# Nanobody mutations against MJ0365

The target is MJ0365, an uncharacterized protein from Methanocaldococcus jannaschii.

Target sequence: MAKAIIDIETTGLNPMEHRIVAIGVKLGDRDIILMDESEYYLLVNFWDTVEKEGIEKIIGFNIDFDWQFLKLRSLYHRLKIKHFRKYQGRVDLRQILNGSGGQYRKGTKLVDYCRFLGIDVPEDDANGSEIPELWEKFEEEGDEEAKRKICEHLKRDLERTWELYKILVDCGLIEE

Starting nanobody (VHH) sequence: QLQLVETGGGLVKPGGSLRLSCVVSGFSFSAYTYAWVRQAPGKELEWVSSIMPVPGYTYYEDSVKGRFTISTDNAKNTLYLQMSSLKPEDTAVYYCARSSNGPPRRVSTMTHWGQGTQVTVSS

The two are predicted to dock like this:
């Protein structure tokens, strides 16, 4: 049963109004970074990856956000999806760390837990709120540096999520 | 910079036909939903038709179904509206627009607009 760390970059918080611009898939030591100007082809490639790699579980920090986007944007484009059901198909690291209901430390971010646990987070680390502006620069102006910054942000978050996941497994908070 | 430029408007008799064109400058044309929106004199903007150029899904307001056809030529970055069986109530300024990737039938999801082209259906 293959498990993948999933992270997405979007142009906003509402999947009914905003698009996915990038999807990161981490399979152990291997990263697959999906970016496309067409959200349709981006999602086609993502679902092809899920099938080819036999992915049965997705893991992330606040994975329900990513899942809601993947689900609704795929439906918008009339694409067939694989349903990653809660608990059987999705593992949410934020929910595990925040406790039952996910409401302790409201607003606690991935980077906060990383700093707490000694996972490296540089002081000049970009955050996700910059992604819509970067995408606009790439899309409207052809700014390749903006595209590269999105890609690097995604890669860093995948690695951090993977490091956090390993700690939770090693400490017995997640059973493999 | 993104621009949308409509052409093809004019005066036509009831029952006649017109073809509107909208040339979209910039890249990534096929990555977005496009729409035709019209405004009759003294009225609010009314969504007419939308197309997702890939994979080619189209949407029509009920009053134009069977009379209007939206299409694209992705190689030319061009959006079309073929109008037939025109009626006096189709008289309006017709705008082409690009969506923010929201609901395809809503004027409020349109973020970039052309200047409009006048269509007048009159005997």
């Amino acid at each position: 049963m293959a498990k993948a760390i999933i992270d997405i970059e979007t142009t906003g918080l509402n999947p009914m109004e905003h698009r996915i611009v990038a999807i990161g898939v981490k399979l152990g030591d291997r990263d697959i970074i999906l970016m496309d100007e067409s959200e349709y082809y981006l999602l086609v490639n993502f679902w092809d990856t899920v099938e080819k790699e036999g992915i049965e579980k997705i893991i992330g920090f606040n994975i329900d956000f990513d899942w809601q986007f993947l689900k609704l944007r795929s439906l918008y484009h009339r694409l067939k999806i694989k349903h990653f059901r809660k608990y059987q198909g999705r593992v949410d690291l934020r929910q595990i760390l925040n406790g039952s209901g996910g409401q302790y430390r409201k607003g606690t971010k991935l980077v906060d837990y990383c700093r707490f646990l000694g996972i490296d987070v540089p002081e000049d680390d970009a955050n996700g709120s910059e992604i819509p502006e970067l995408w606009e620069k790439f899309e409207e102006e052809g700014d390749e540096e903006a595209k590269r910054k999105i890609c690097e942000h995604l890669k860093r978050d995948l690695e951090r999520t993977w490091e956090l996941y390993k700690i939770l497994v090693d400490c017995g908070l997640i059973e493999e | 910079q993104l621009q949308l430029v409509e052409t093809g408007g004019g005066l036509v008799k009831p029952g006649g036909s017109l073809r509107l064109s909208c040339v979209v400058s910039g890249f990534s044309f096929s990555a977005y939903t496009y729409a035709w929106v019209r405004q009759a004199p003294g009225k609010e903007l009314e969504w007419v038709s939308s197309i997702m150029p890939v994979p080619g899904y189209t949407y029509y307001e009920d009053s134009v179904k069977g009379r209007f056809t939206i299409s694209t030529d992705n190689a030319k970055n061009t959006l079309y509206l073929q109008m037939s069986s025109l009626k006096p109530e189709d008289t309006a300024v017709y705008y082409c627009a690009r969506s923010s990737n929201g609901p395809p039938r809503r004027v409020s999801t349109m973020t970039h607009w052309g200047q409009g082209t006048q269509v007048t259906v009159s005997s």

The site on the target spans helices and loops. It includes acidic residues (Glu17, Glu37, Glu136, Glu139, Glu140), aromatic ones (Tyr40, Tyr41, Tyr76, His77, Phe138) and arginines (Arg19, Arg73, Arg78). Numbering runs sequentially along each chain and follows no antibody scheme.

All structures here are modeled, so read every effect on binding as a prediction, not a measurement. Each design is compared with its parent sequence, the best one so far.

## Design 1: Phe27 to His, Ser100 to Arg, Thr111 to Lys

The nanobody's Phe27, in CDR1, becomes His, while Ser100 and Thr111, in CDR3, become Arg and Lys. The starting nanobody cannot be placed reliably on the target, so the old residues have no assignable contacts. The combination is predicted to boost binding and becomes the parent sequence.

His27 hydrogen bonds to target Glu37, Lys111 forms salt bridges with target Glu136 and Glu140, and Arg100 only grazes target Glu17. Donors and positive charges plausibly suit this acidic surface, though no single mutation can take the credit.

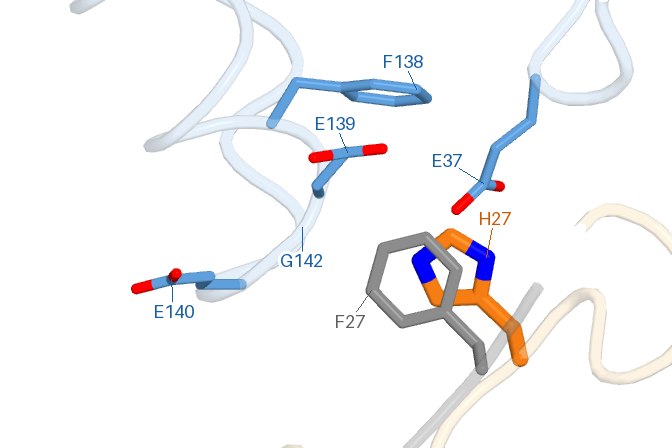
Phe27 to His, with the old side chain gray, the new one orange, and target Glu37, Phe138, Glu139, Glu140 and Gly142 blue. Dashes in these pictures mark polar contacts in a single prediction; the text goes by what most predictions agree on, which may be fewer bonds.

## Design 2: Lys111 to His

Histidine replaces CDR3 Lys111, the partner of target Glu136 and Glu140. Predicted affinity falls sharply, and Lys111 stays.

The nanobody no longer has a dependable pose. Histidine is shorter and mostly uncharged at neutral pH, so it probably cannot take over the salt bridges.

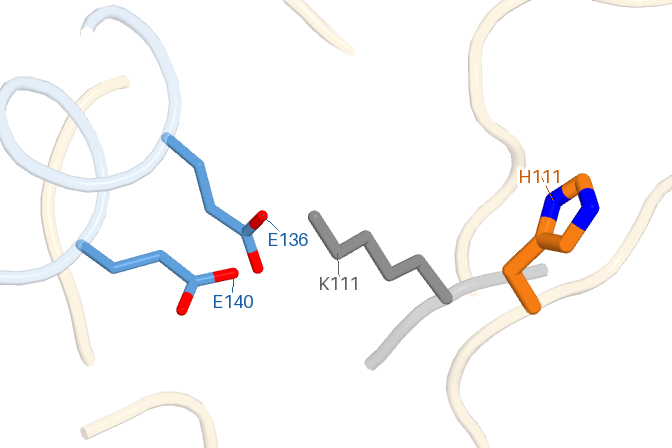
Lys111 to His beside target Glu136 and Glu140.

## Design 3: Met52 to Lys, Pro55 to Ser, Asn101 to Gly

In CDR2, Met52 rests on target Tyr76 and Pro55 on target Tyr40. In CDR3, Asn101 lies against target Arg19, and its backbone hydrogen bonds to target Arg73. With Lys, Ser and Gly in their respective places, the design ranks about the same and is not kept.

Lys52 still touches target Tyr76 and hydrogen bonds to its backbone, Ser55 has no lasting contact, and the Gly101 backbone bonds to target Arg73 and Tyr76. Binder Leu2 gains a backbone hydrogen bond with target Glu140, but Lys111 loses its salt bridge there, and binder Tyr32 loses its hydrogen bond to target Glu139. Gains and losses may cancel.

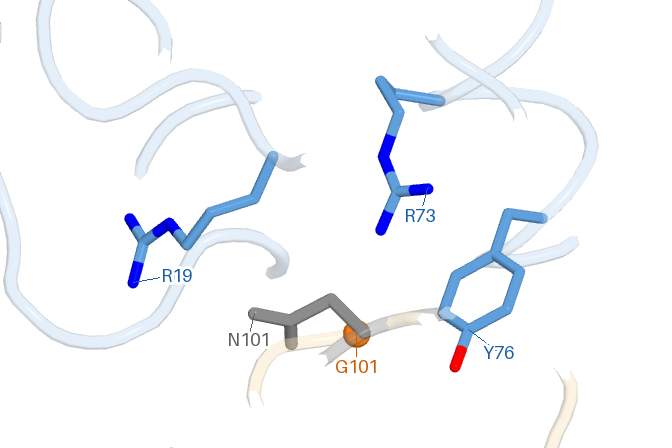
Asn101 to Gly with target Arg19, Arg73 and Tyr76.

## Design 4: Gly102 to Met

CDR3 Gly102, whose backbone hydrogen bonds to target Tyr76, becomes Met. The result is a large predicted loss, so the glycine remains.

No reliable pose emerges. The loop may lack room for a side chain here, or may need backbone angles that only glycine adopts easily.

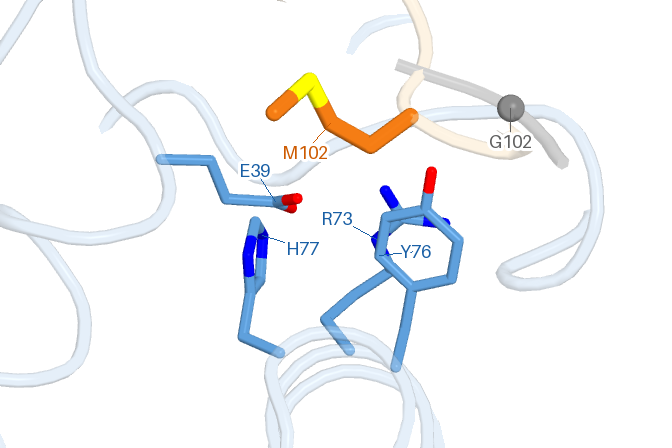
Gly102 to Met, with the old binder laid onto the new pose near target Glu39, Arg73, Tyr76 and His77.

## Design 5: Val54 to Pro

Proline replaces CDR2 Val54, which sits against target Tyr40 and Tyr41. Predicted affinity is essentially unchanged, and the parent sequence stands.

Pro54 only brushes the two rings. Binder Met52 gains contact with target His77, and binder Tyr59 a hydrogen bond to target Arg78, while CDR1 loses hydrogen bonds to target Glu37 and Glu139. The interface appears to trade some contacts for others.

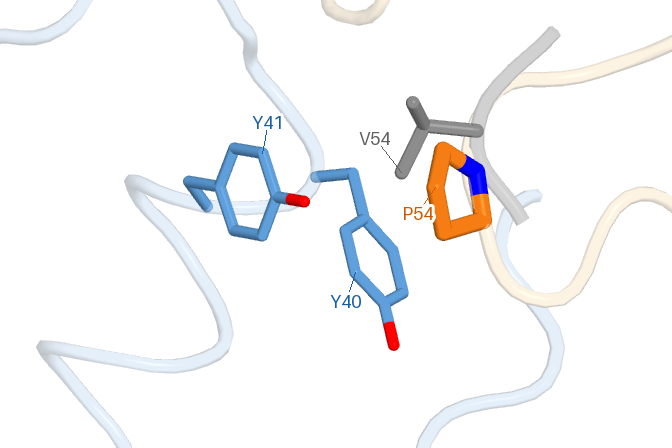
Val54 to Pro beside target Tyr40 and Tyr41.

## Design 6: His27 to Phe, Arg100 to Asn, Asn101 to Gly

Binder His27, hydrogen bonded to target Glu37, reverts to Phe. Arg100, grazing target Glu17, becomes Asn, and Asn101, touching target Arg19 and Arg73, becomes Gly. This is a poorer predicted binder and is set aside.

Phe27 lies against target Phe138, Glu139, Glu141 and Gly142. Asn100 remains marginal, and Gly101 keeps the backbone bond to Arg73. Binder Arg98 gains a salt bridge with target Glu139, but binder positions 27, 28 and 32 all lose hydrogen bonds to target Glu37. That loss may explain the result, although the mutations are not separated.

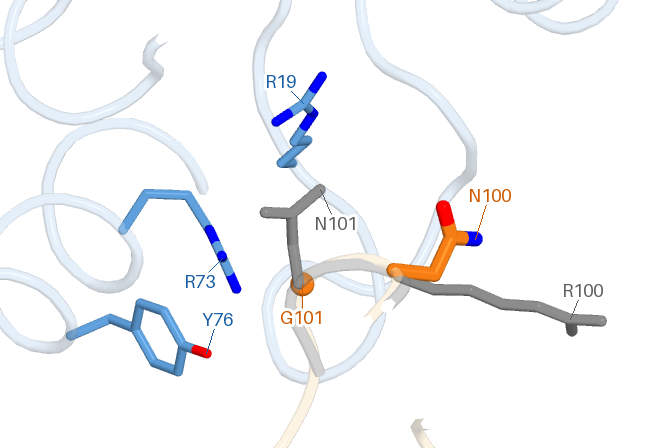
Asn101 to Gly and Arg100 to Asn with target Arg19, Arg73 and Tyr76.

## Design 7: Gly102 to Arg

Arginine replaces CDR3 Gly102, which bonds through its backbone to target Tyr76. The design ranks far worse and is dropped.

Again the nanobody cannot be placed with confidence. A charged side chain fares as badly as a hydrophobic one, which points to space or backbone shape as the constraint.

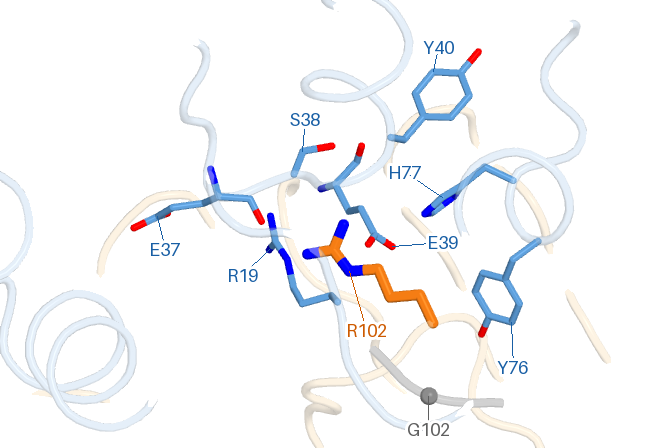
Gly102 to Arg, with the old binder laid onto the new pose near target residues including Arg19, Glu37, Tyr40 and Tyr76.

## Design 8: Asn101 to Gly

CDR3 Asn101, which leans on target Arg19 and bonds through its backbone to target Arg73, becomes Gly with no other mutation. Predicted affinity rises, and this becomes the parent sequence.

Gly101 keeps the bond to Arg73 and gives up Arg19. As in design 3, framework Leu2 gains a backbone hydrogen bond with target Glu140, while binder Tyr32 and Lys111 lose their bonds to target Glu139 and Glu140, respectively. Glycine may let the loop settle with less strain. By inference, the accompanying mutations in designs 3 and 6 offset this benefit.

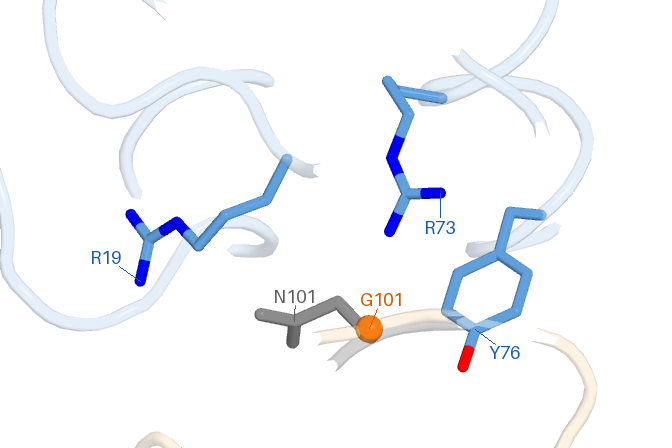
Asn101 to Gly near target Arg19, Arg73 and Tyr76.

## Design 9: Ser28 to Thr, Thr33 to Ile, Val54 to Pro

CDR1 Ser28 touches and hydrogen bonds to target Glu37, CDR1 Thr33 scarcely reaches target Tyr76, and CDR2 Val54 rests on target Tyr40 and Tyr41. Changing them to Thr, Ile and Pro leaves predicted binding about level, so none is carried forward.

Thr28 keeps the hydrogen bond, Ile33 presses against Tyr76, and Pro54 again makes only light contact. Closer packing at one tyrosine may balance looser packing at the other two.

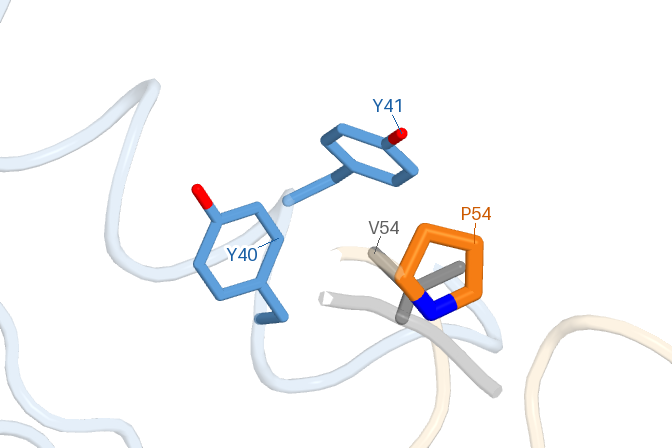
Val54 to Pro with target Tyr40 and Tyr41.

## Design 10: Pro55 to Thr

CDR2 Pro55, lying against target Tyr40, becomes Thr. There is no clear predicted gain or loss, and Pro55 stays.

Thr55 contacts the same ring. Binder Tyr32 regains its hydrogen bond to target Glu139, and binder Arg100 meets target His18. Another compact residue can apparently stand in for proline.

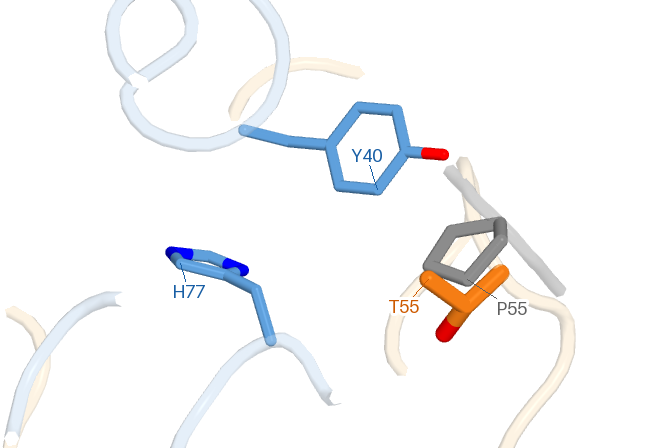
Pro55 to Thr beside target Tyr40 and His77.

## Design 11: Ser28 to Thr

CDR1 Ser28, a hydrogen bond partner of target Glu37, becomes Thr on its own. The design ranks level with the parent sequence, which is retained.

Thr28 bonds to Glu37 through both side chain and backbone, and binder His27 adds contacts with target Glu37, Glu139 and Gly142. The extra contacts bring no evident benefit, perhaps because polar groups must shed water to make them.

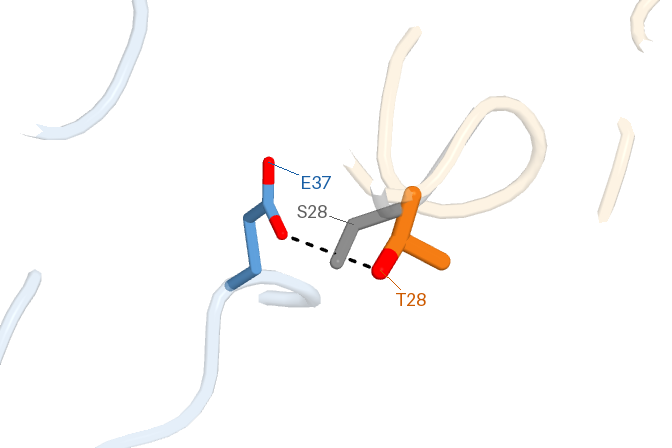
Ser28 to Thr beside target Glu37.

## Design 12: Ser28 to Asn

Asparagine replaces the same Ser28, which both touches and hydrogen bonds to target Glu37. A slight predicted gain makes this the parent sequence.

Asn28 rests against Glu37 without the hydrogen bond. The contacts do not explain the gain, but they suggest that this particular bond is dispensable.

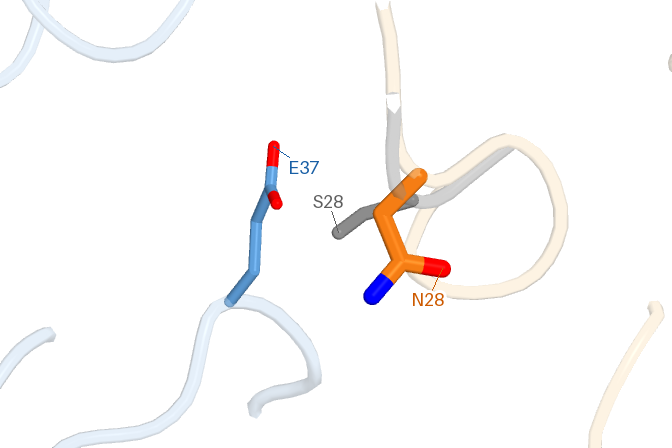
Ser28 to Asn beside target Glu37.

## Design 13: Pro55 to Met

Methionine takes the place of CDR2 Pro55 against target Tyr40. The mutation is predicted to diminish binding and is not kept.

Met55 reaches both Tyr40 and target His77, but CDR3 loses the salt bridges from Arg106 to target Glu17 and from Lys111 to target Glu136. Unlike compact threonine, the longer side chain may shift the nanobody enough to disturb charge pairs elsewhere.

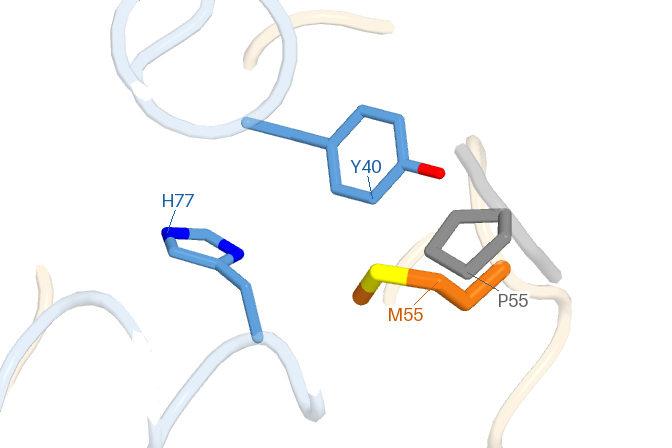
Pro55 to Met with target Tyr40 and His77.

## Design 14: Tyr57 to Arg

CDR2 Tyr57, which lies against target Arg78, becomes Arg. This is a better predicted binder, and the mutation is kept.

Arg57 still contacts Arg78, bringing two positive charges close together. Arginines can stack despite their charge, and added positive charge may suit the acidic target overall, but the local contact alone does not account for the gain.

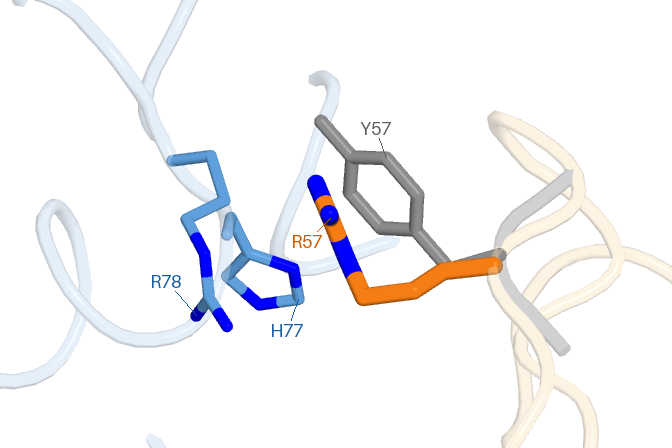
Tyr57 to Arg beside target His77 and Arg78.

## The final sequence

Design 14 is the best overall and ranks far better than the start. It carries Phe27 to His, Ser28 to Asn, Tyr57 to Arg, Ser100 to Arg, Asn101 to Gly and Thr111 to Lys, and its interface is modeled with confidence.

Final sequence: QLQLVETGGGLVKPGGSLRLSCVVSGHNFSAYTYAWVRQAPGKELEWVSSIMPVPGRTYYEDSVKGRFTISTDNAKNTLYLQMSSLKPEDTAVYYCARSRGGPPRRVSTMKHWGQGTQVTVSS

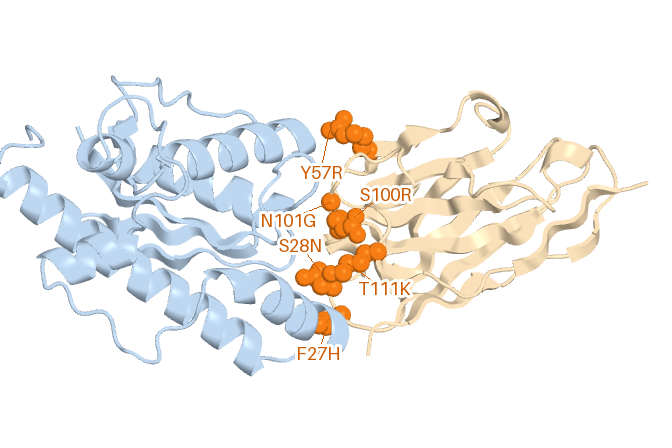
The whole final complex, with the target pale blue, the binder pale orange and side chains that differ from the start as orange spheres.

## What this target wants from a binder

The predictions favor a positively charged CDR3 facing the target's glutamates. In the final model, binder Lys111 pairs with target Glu136 and Glu139, Arg98 with Glu139, and Arg106 with Glu17. Of these binder positions, only 111 is tested by mutation. Glycine is favored at binder positions 101 and 102, where the backbone hydrogen bonds to target Arg73 and Tyr76.

In CDR1, the favored design offers the donors His27 and Tyr32 to target Glu37, while position 28 accepts small polar residues, with Asn slightly ahead. In CDR2, Met52 and Val54 cover the target's tyrosines, position 55 suits compact Pro or Thr, and Arg outranks Tyr at 57. Binder Leu2 and His112 hold target Glu140.

The predictions argue against His at binder position 111, large side chains at 102 and Met at 55. Less certainly, they also disfavor changes that pull CDR1 away from target Glu37.